Substitutions in a nanobody against the UPF0125 protein DFR28_10846

The target, from Gammaproteobacteria and possibly one domain of the protein: MHNIDVAIVYATAEQQWIFETQVARGTSAGDLLMMSGFLQKVPDLDGRAVSDLSLGVYAQKVTDDHLLQPNDRVEIYRPLLADPKEVRRQLALVGKTMGKN

The starting nanobody: EVQLQASGGGLVQAGGSLRLSCAASGRTDSLSLLAWFRQAPGKEREFVTAIIWIVGSTSYTDSVKGRFTISRDNAKNTVYLEMNSLKPEDTAVYYCATAVRGKIYPEKDPEFYEYWGQGTQVTVSS

Modelled complex:
Amino acid sequence: MHNIDVAIVYATAEQQWIFETQVARGTSAGDLLMMSGFLQKVPDLDGRAVSDLSLGVYAQKVTDDHLLQPNDRVEIYRPLLADPKEVRRQLALVGKTMGKN
Amino acid sequence: EVQLQASGGGLVQAGGSLRLSCAASGRTDSLSLLAWFRQAPGKEREFVTAIIWIVGSTSYTDSVKGRFTISRDNAKNTVYLEMNSLKPEDTAVYYCATAVRGKIYPEKDPEFYEYWGQGTQVTVSS
């Protein structure tokens, strides 16, 4: 079984979280995220599913089934805040129901 | 079981340059992240820059971006910090520190680094 060196990084304005390890060839980016426990350790990511993440390698978007290559650095892009337009729409709906019609 | 030796500090005029070195010895096969921190008199130790040892990725605090460059020489187990366009605000003791592989750590938090060098003084005169 051939092992490769890989990393996960997640950066915010204030901090970068890093995990570096070896995995077998044939390991996917999603596999690495699940095996490492990275999402549970990083406060901003706790409770998120791997399938909901935006991932990149070498500044190119990848999916969680991306097969890792030697020296891959899997970047987790910051989760986007809720769409401001959708948030305003939901608040308007709450206002209508609170008025009992 | 890892020893770090930082060197290359000195006195320099504003606008000048220095190159710091951090040589690692001992159990160097477990190194993951190597970082430079600095501490000015009366201040807390602050993150400057880091390099992920195996994959070579780098990061910098905003105040040094474009002026400082971190690099590595894996054959010598040594990390370098090239400091250019130095300012009086860069005056501090510079420390190198390292974390080990297989852990998840916040890069800028000195509490998560297991091994530290002694530090080297950088003084930038106005």
């Amino acid at each position: 079984m051939h092992n490769i060196d890989v990393a996960i990084v997640y950066a915010t304005a204030e901090q970068q979280w890093i995990f570096e390890t070896q995995v077998a060839r044939g390991t996917s980016a999603g596999d690495l995220l699940m095996m490492s426990g990275f999402l549970q350790k990083v406060p901003d990511l706790d409770g998120r599913a791997v399938s909901d993440l935006s991932l990149g390698v070498y500044a190119q978007k990848v999916t969680d089934d991306h097969l890792l290559q030697p020296n891959d650095r899997v970047e987790i892009y910051r989760p986007l805040l809720a769409d401001p337009k959708e948030v305003r729409r939901q608040l308007a709906l709450v206002g209508k129901t609170m008025g009992k019609n | 079981e890892v020893q770090l030796q930082a060197s290359g500090g000195g006195l320099v005029q504003a606008g000048g340059s220095l190159r710091l070195s951090c040589a690692a010895s001992g159990r160097t096969d477990s190194l993951s992240l190597l970082a430079w921190f600095r501490q000015a008199p009366g201040k807390e130790r602050e993150f400057v820059t880091a390099i992920i040892w195996i994959v070579g990725s780098t990061s910098y605090t905003d105040s040094v971006k474009g002026r400082f460059t971190i690099s590595r020489d894996n054959a010598k187990n040594t990390v370098y910090l090239e400091m250019n366009s130095l300012k009086p605000e860069d005056t501090a003791v510079y420390y190198c520190a390292t974390a080990v592989r297989g852990k998840i750590y916040p890069e800028k938090d000195p509490e998560f680094y297991e091994y530290w060098g002694q530090g080297t003084q950088v003084t930038v005169s106005s």

The site centred on the target's Q15 to Q22 strand, flanked by strand residues D5, A7 and R73, loop residue N71, and helical F38 and K41. The binder's CDR3 paired its backbone with the central strand, while CDR1 and CDR2 gathered around target I18 and E20. Numbering is sequential along each chain, without an antibody scheme, and every substitution is in the binder. All structures and binding outcomes here came from computer prediction rather than measurement.

Round 1 tried I104->D, Y105->W and P106->A in CDR3, and predicted binding was far looser than for the start, the first incumbent. I104 had packed against target F19, F38 and K41, Y105 against I18, and P106 against Q15 and W17. No reliable pose emerged. Aspartate plausibly suited the aromatic patch poorly, but its effect was not isolated.

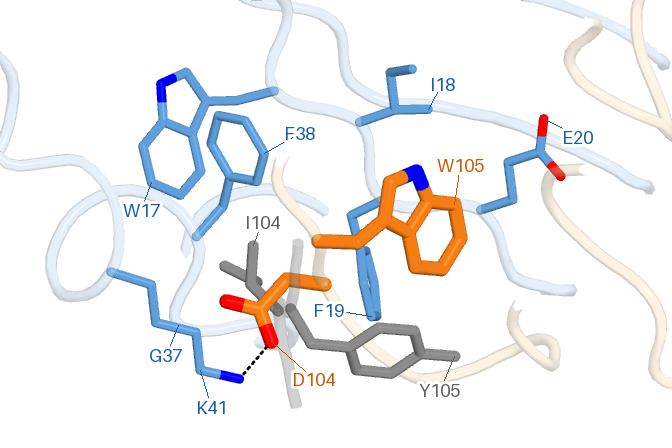
I104->D and Y105->W near target I18, F19, F38 and K41, with old side chains gray, new ones orange and target residues blue. Each close-up shows one of several predicted models, with close polar atoms joined by dashes; the discussion ignores those that don't recur across predictions.

In round 2, the CDR1 variant S32->G was predicted to keep roughly the incumbent's affinity. The serine's hydrogen bond to target E20 disappeared, as did one from binder V55's backbone, so both seemed dispensable here. The incumbent stayed.

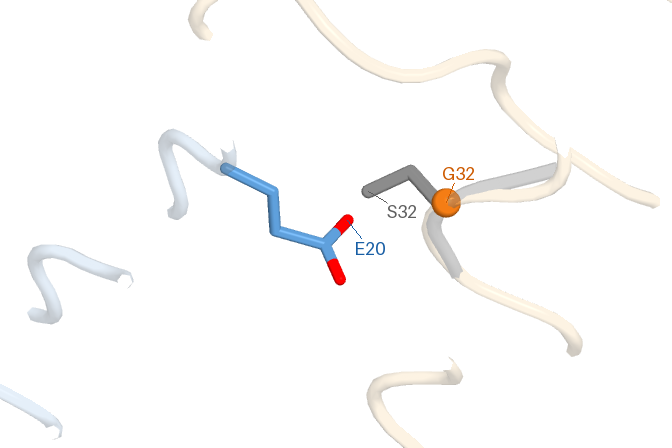
S32->G beside target E20.

When round 3 introduced S32->H and Y105->S, the computed verdict was severe impairment. The old residues had hydrogen-bonded to target E20 and I18 respectively, Y105 through its backbone. The variant could not be placed with confidence, leaving the cause open.

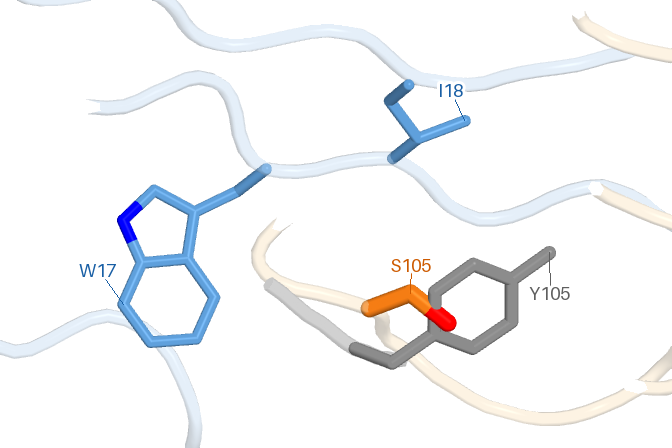
Y105->S beside target W17 and I18.

Once round 4 put I52->K into CDR2, the modelled binder held the target more loosely. Isoleucine had packed on target I18 and E20. Lysine gave no trustworthy pose and was perhaps too long for that space, despite the nearby acid.

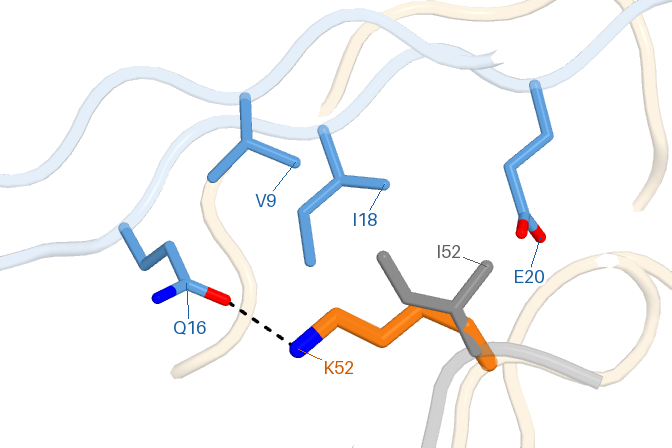
I52->K near target V9, Q16, I18 and E20.

Compared with the incumbent, round 5's binder carrying I54->L and I104->G showed a large predicted loss of affinity. I54 had rested on target D5 and E20. The new pose was uncertain, but glycine had no side chain to replace I104's packing on target F19 and F38, a plausible cost.

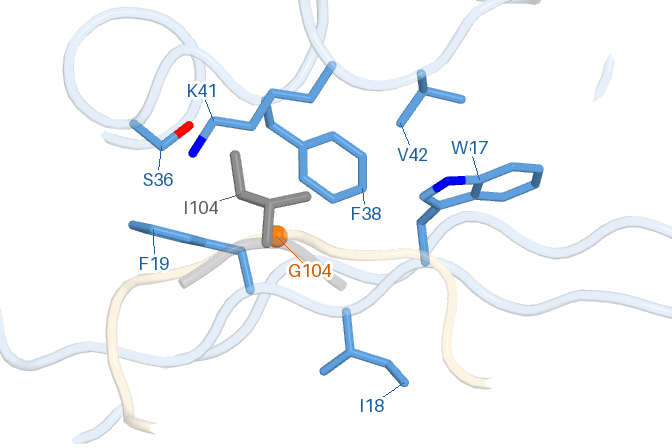
I104->G near target F19, F38 and K41.

As for I54->V, R101->M and D109->P in round 6, predicted binding was much weaker. Valine shortened a CDR2 contact residue, methionine could not form R101's salt bridge with target D5, and proline constrained CDR3 where D109 had grazed target Q15. Without a dependable pose, these remained possibilities.

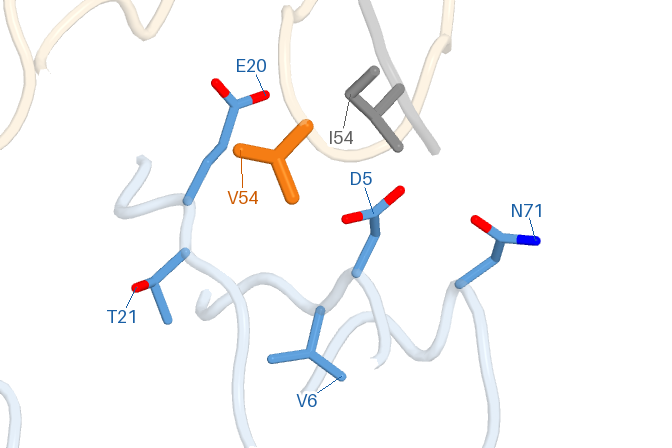
I54->V near target D5, E20 and N71.

Round 7's variant with L33->F, I104->E and Y105->E was expected to lose a great deal of affinity. Binder L33 and Y105 had both packed on target I18. No convincing pose was found, and neighbouring acids may have been unwelcome on this largely nonpolar surface.

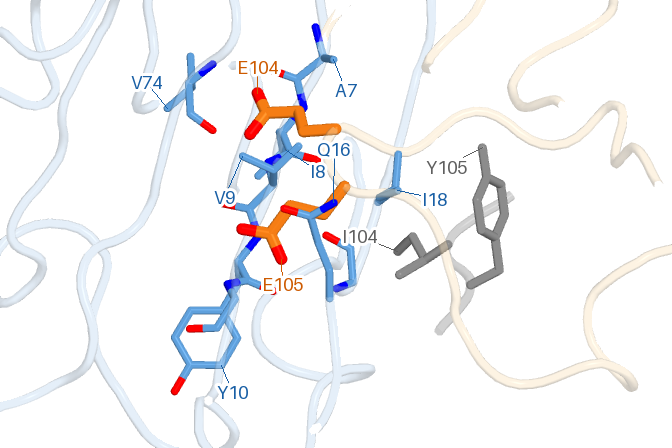
I104->E and Y105->E, laid onto the earlier design's pose, near target Q16, W17 and I18.

With I54->L and P106->K introduced in round 8, the predicted verdict was improvement, and both were carried forward. L54 still packed on target D5 and E20 and kept the backbone bond to E20, while K106 lay on Q15 and W17 as proline had. These unchanged contacts did not explain the gain, but leucine's presence here pointed to I104->G as the likelier problem in round 5.

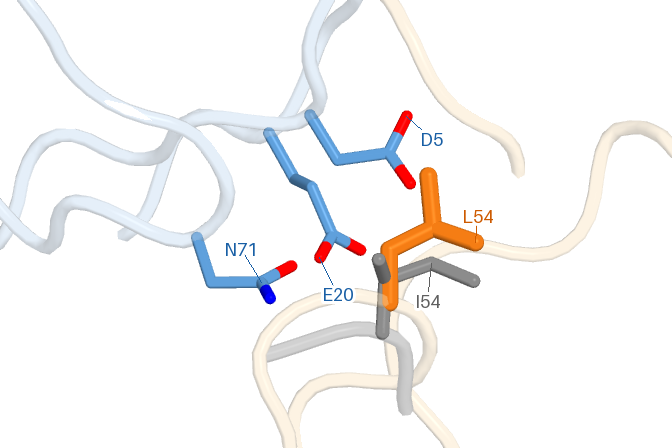
I54->L near target D5, E20 and N71.

Once I52->S was made in round 9, the binder was predicted to bind more tightly, and it became the incumbent. Packing on target I18 and E20 gave way to a hydrogen bond with E20. Binder L54 also reached target T21, though S57 lost its hydrogen bond to R73. A small hydroxyl group apparently served this carboxylate better than isoleucine or lysine.

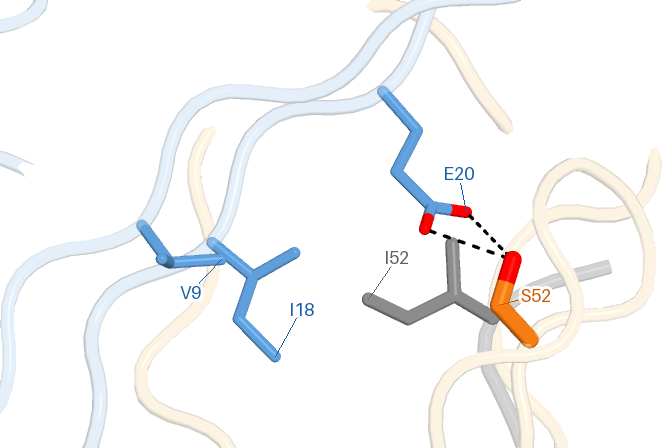
I52->S near target V9, I18 and E20.

Against this incumbent, round 10's repeat of S32->G showed a computed drop in affinity. The hydrogen bond to target E20 went again, this time along with binder I104's packing on target W17. Given round 2, the cost of glycine seemed to depend on the surrounding design.

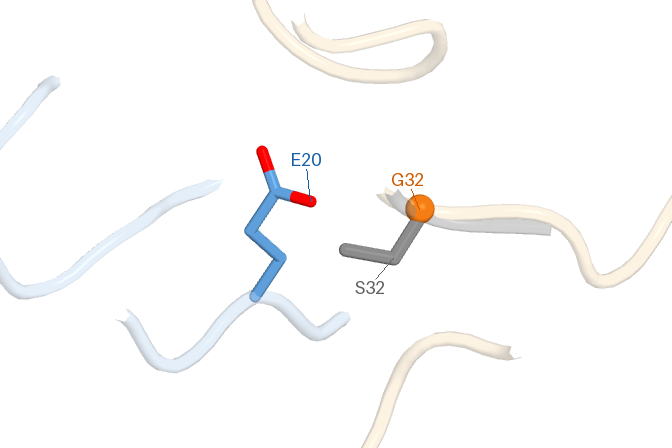
S32->G next to target E20.

Regarding V55->S in round 11, modelled binding was about the same, and valine stayed. This CDR2 residue had packed on target D5, V6, A7 and N71, whereas serine only brushed E20 and R73. Binder F112 gained contact with target W17 while other packing was lost, so the contacts offered no clear explanation.

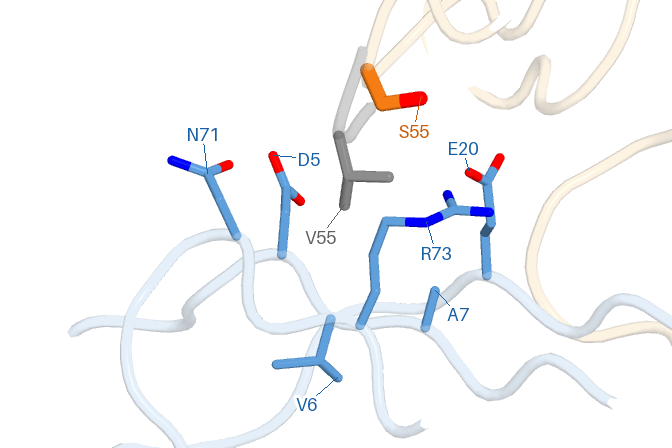
V55->S near target D5, A7, N71 and R73.

The S57->H and D109->N variant of round 12 was predicted to lose much affinity. In CDR2, histidine extended serine's contact with target R73 to V9, Q16 and I18, hydrogen-bonding to Q16 and R73. N109 made no lasting contact. Meanwhile binder G102 lost its backbone bond with target E20, I104 left W17 and E107 left I18. The added CDR2 contacts may have come at CDR3's expense.

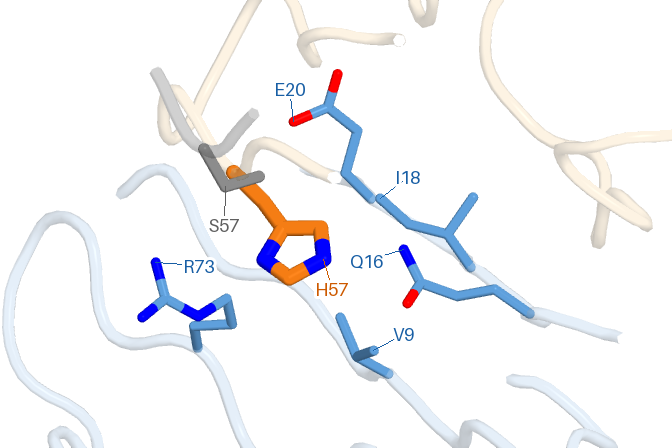
S57->H near target V9, Q16, I18 and R73.

When V55->I and Y105->V went in for round 13, the computed result was an improvement, and both were kept. I55 packed on target R73 instead of the D5 to A7 stretch and N71. V105 preserved the backbone bond with target I18, and valine's preference for strands may have helped. Binder F112 also met target W17, and K108 bonded to the backbone of E14. Neither substitution was tested alone.

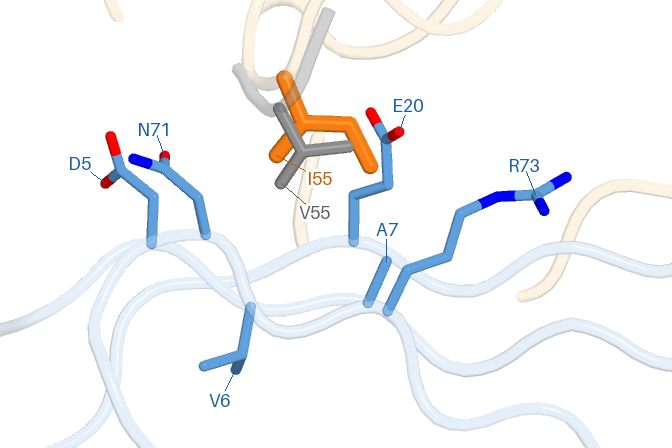
V55->I near target A7, N71 and R73.

Once L54->Y, V105->K and K108->S were installed in round 14, predicted binding was far looser. Tyrosine hardly reached target D5 and lost leucine's packing on E20. K105 kept the backbone bond with target I18, but S108 gave up lysine's hold on E14 and Q15. Binder R101 regained a salt bridge with target D5, which apparently could not compensate.

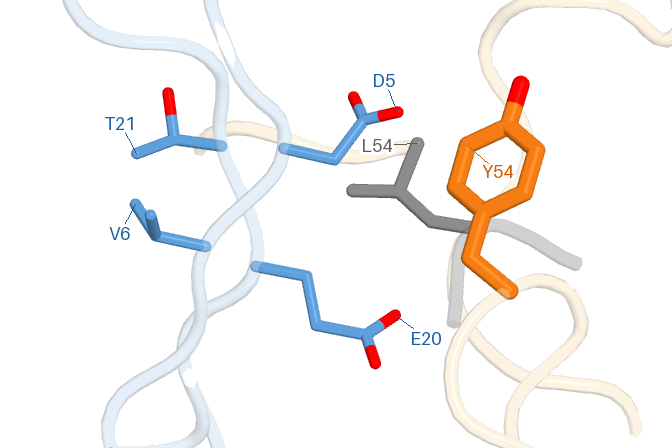
L54->Y near target D5, E20 and T21.

Relative to the incumbent, round 15's binder with S32->G, S57->D and E107->I showed a predicted gain in affinity, and all three were carried forward. G32 scarcely contacted target E20, while D57 added a salt bridge with R73. I107 lost glutamate's hydrogen bonds to target Q15 and Q16 except the backbone pairing with Q16, and added W17 to its packing on Q16 and I18. Charge pairing and nonpolar coverage were both plausible contributors.

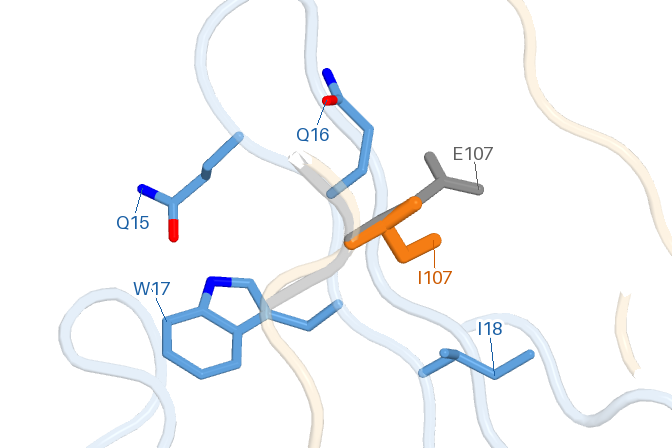
E107->I near target Q15, Q16, W17 and I18.

As to L54->K and I104->L in round 16, the binder was modelled as binding more loosely. K54 packed on target D5 but lost E20 and T21, including the backbone bond. L104 kept target W17, F38 and K41 but missed F19. Either loss could have mattered.

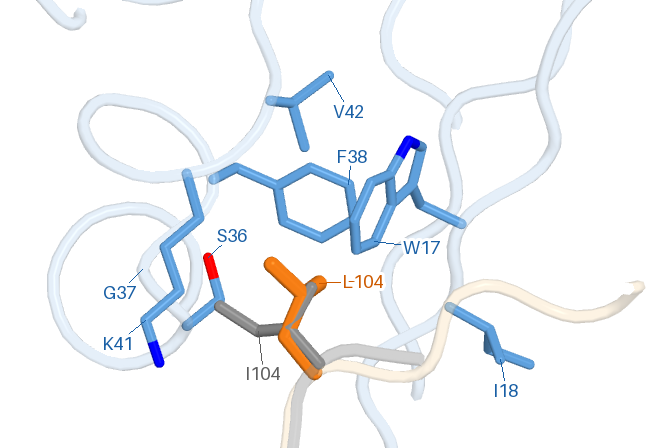
I104->L near target W17, F38 and K41.

Round 17's variant with D57->S and I104->V was expected to roughly match the incumbent's affinity and was not retained. S57 touched target M98 instead of pairing with R73, while V104 kept isoleucine's contacts with W17, F19, F38 and K41. Valine thus looked adequate, and the salt bridge nonessential, unless the two effects cancelled.

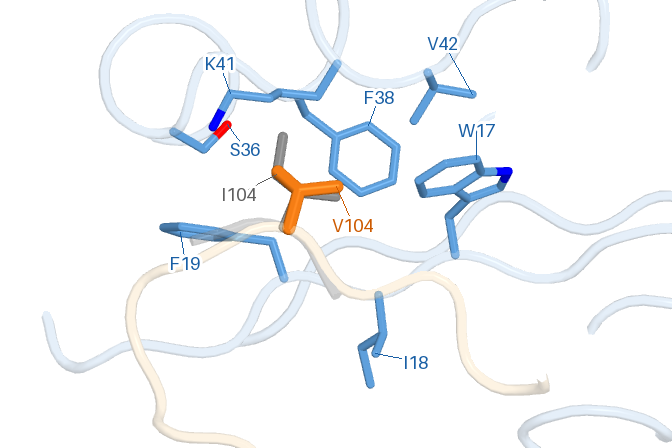
I104->V near target W17, F19, F38 and K41.

With S52->H introduced in round 18, the predicted verdict was heavy impairment. Histidine packed on target I18 and E20 but lost serine's hydrogen bond. Binder L33 came off target I18, and L54 stopped packing on E20 and T21, suggesting that the ring crowded its neighbours away.

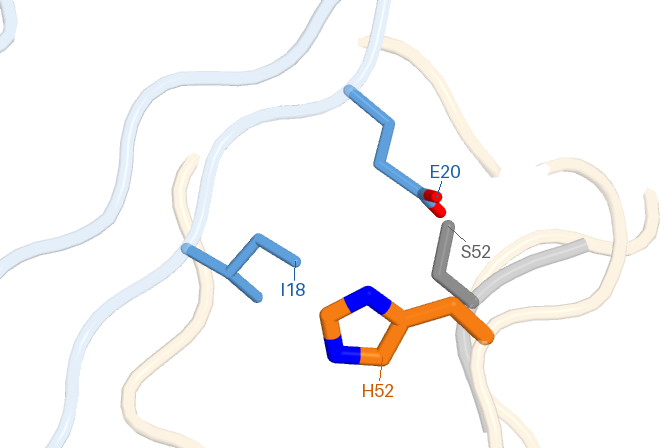
S52->H beside target I18 and E20.

Once round 19 brought R101->Q and G102->Y into CDR3, computed binding was much looser. Position 101 made only glancing contact before and after. Y102 kept the backbone bond with target E20 and added packing on T21. The contacts did not explain the loss, though tyrosine may have strained a conformation that glycine allowed.

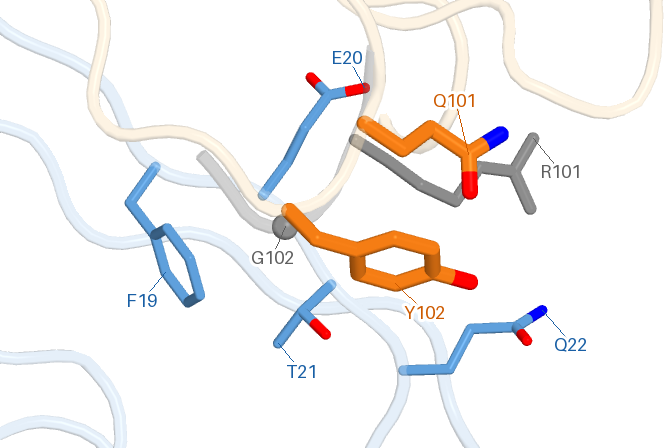
R101->Q and G102->Y near target F19, E20, T21 and Q22.

The best design was that of round 15, with a confidently modelled interface and far better predicted binding than the start. It carried S32->G, I52->S, I54->L, V55->I, S57->D, Y105->V, P106->K and E107->I.

Its sequence: EVQLQASGGGLVQAGGSLRLSCAASGRTDSLGLLAWFRQAPGKEREFVTAISWLIGDTSYTDSVKGRFTISRDNAKNTVYLEMNSLKPEDTAVYYCATAVRGKIVKIKDPEFYEYWGQGTQVTVSS

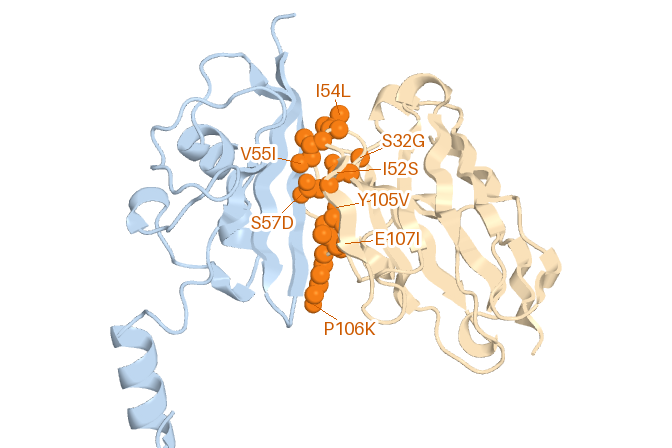
The whole final complex, with the target pale blue, the binder pale orange and side chains differing from the start as orange spheres.

The predictions favored a CDR3 running along the target strand, with binder G102, V105 and I107 pairing backbones with target E20, I18 and Q16. They favored isoleucine or valine at binder 104 against target W17, F19, F38 and K41, with binder K106, I107 and F112 also covering W17 and L33 resting on I18. In CDR2, the clearest preference was a small hydrogen-bonding serine at 52 for target E20. Leucine at 54 fitted against target D5, E20 and T21, while binder I55 and D57 beside target R73 were compatible choices without being shown necessary.

Against this target, the predictions argued for avoiding lysine or histidine at binder 52. From combined substitutions only, they also cautioned against acids or glycine at 104, tyrosine or lysine at 54, and bulky rings at 57 or 102. Extra contacts were not favored when the strand pairing or the packing around it suffered.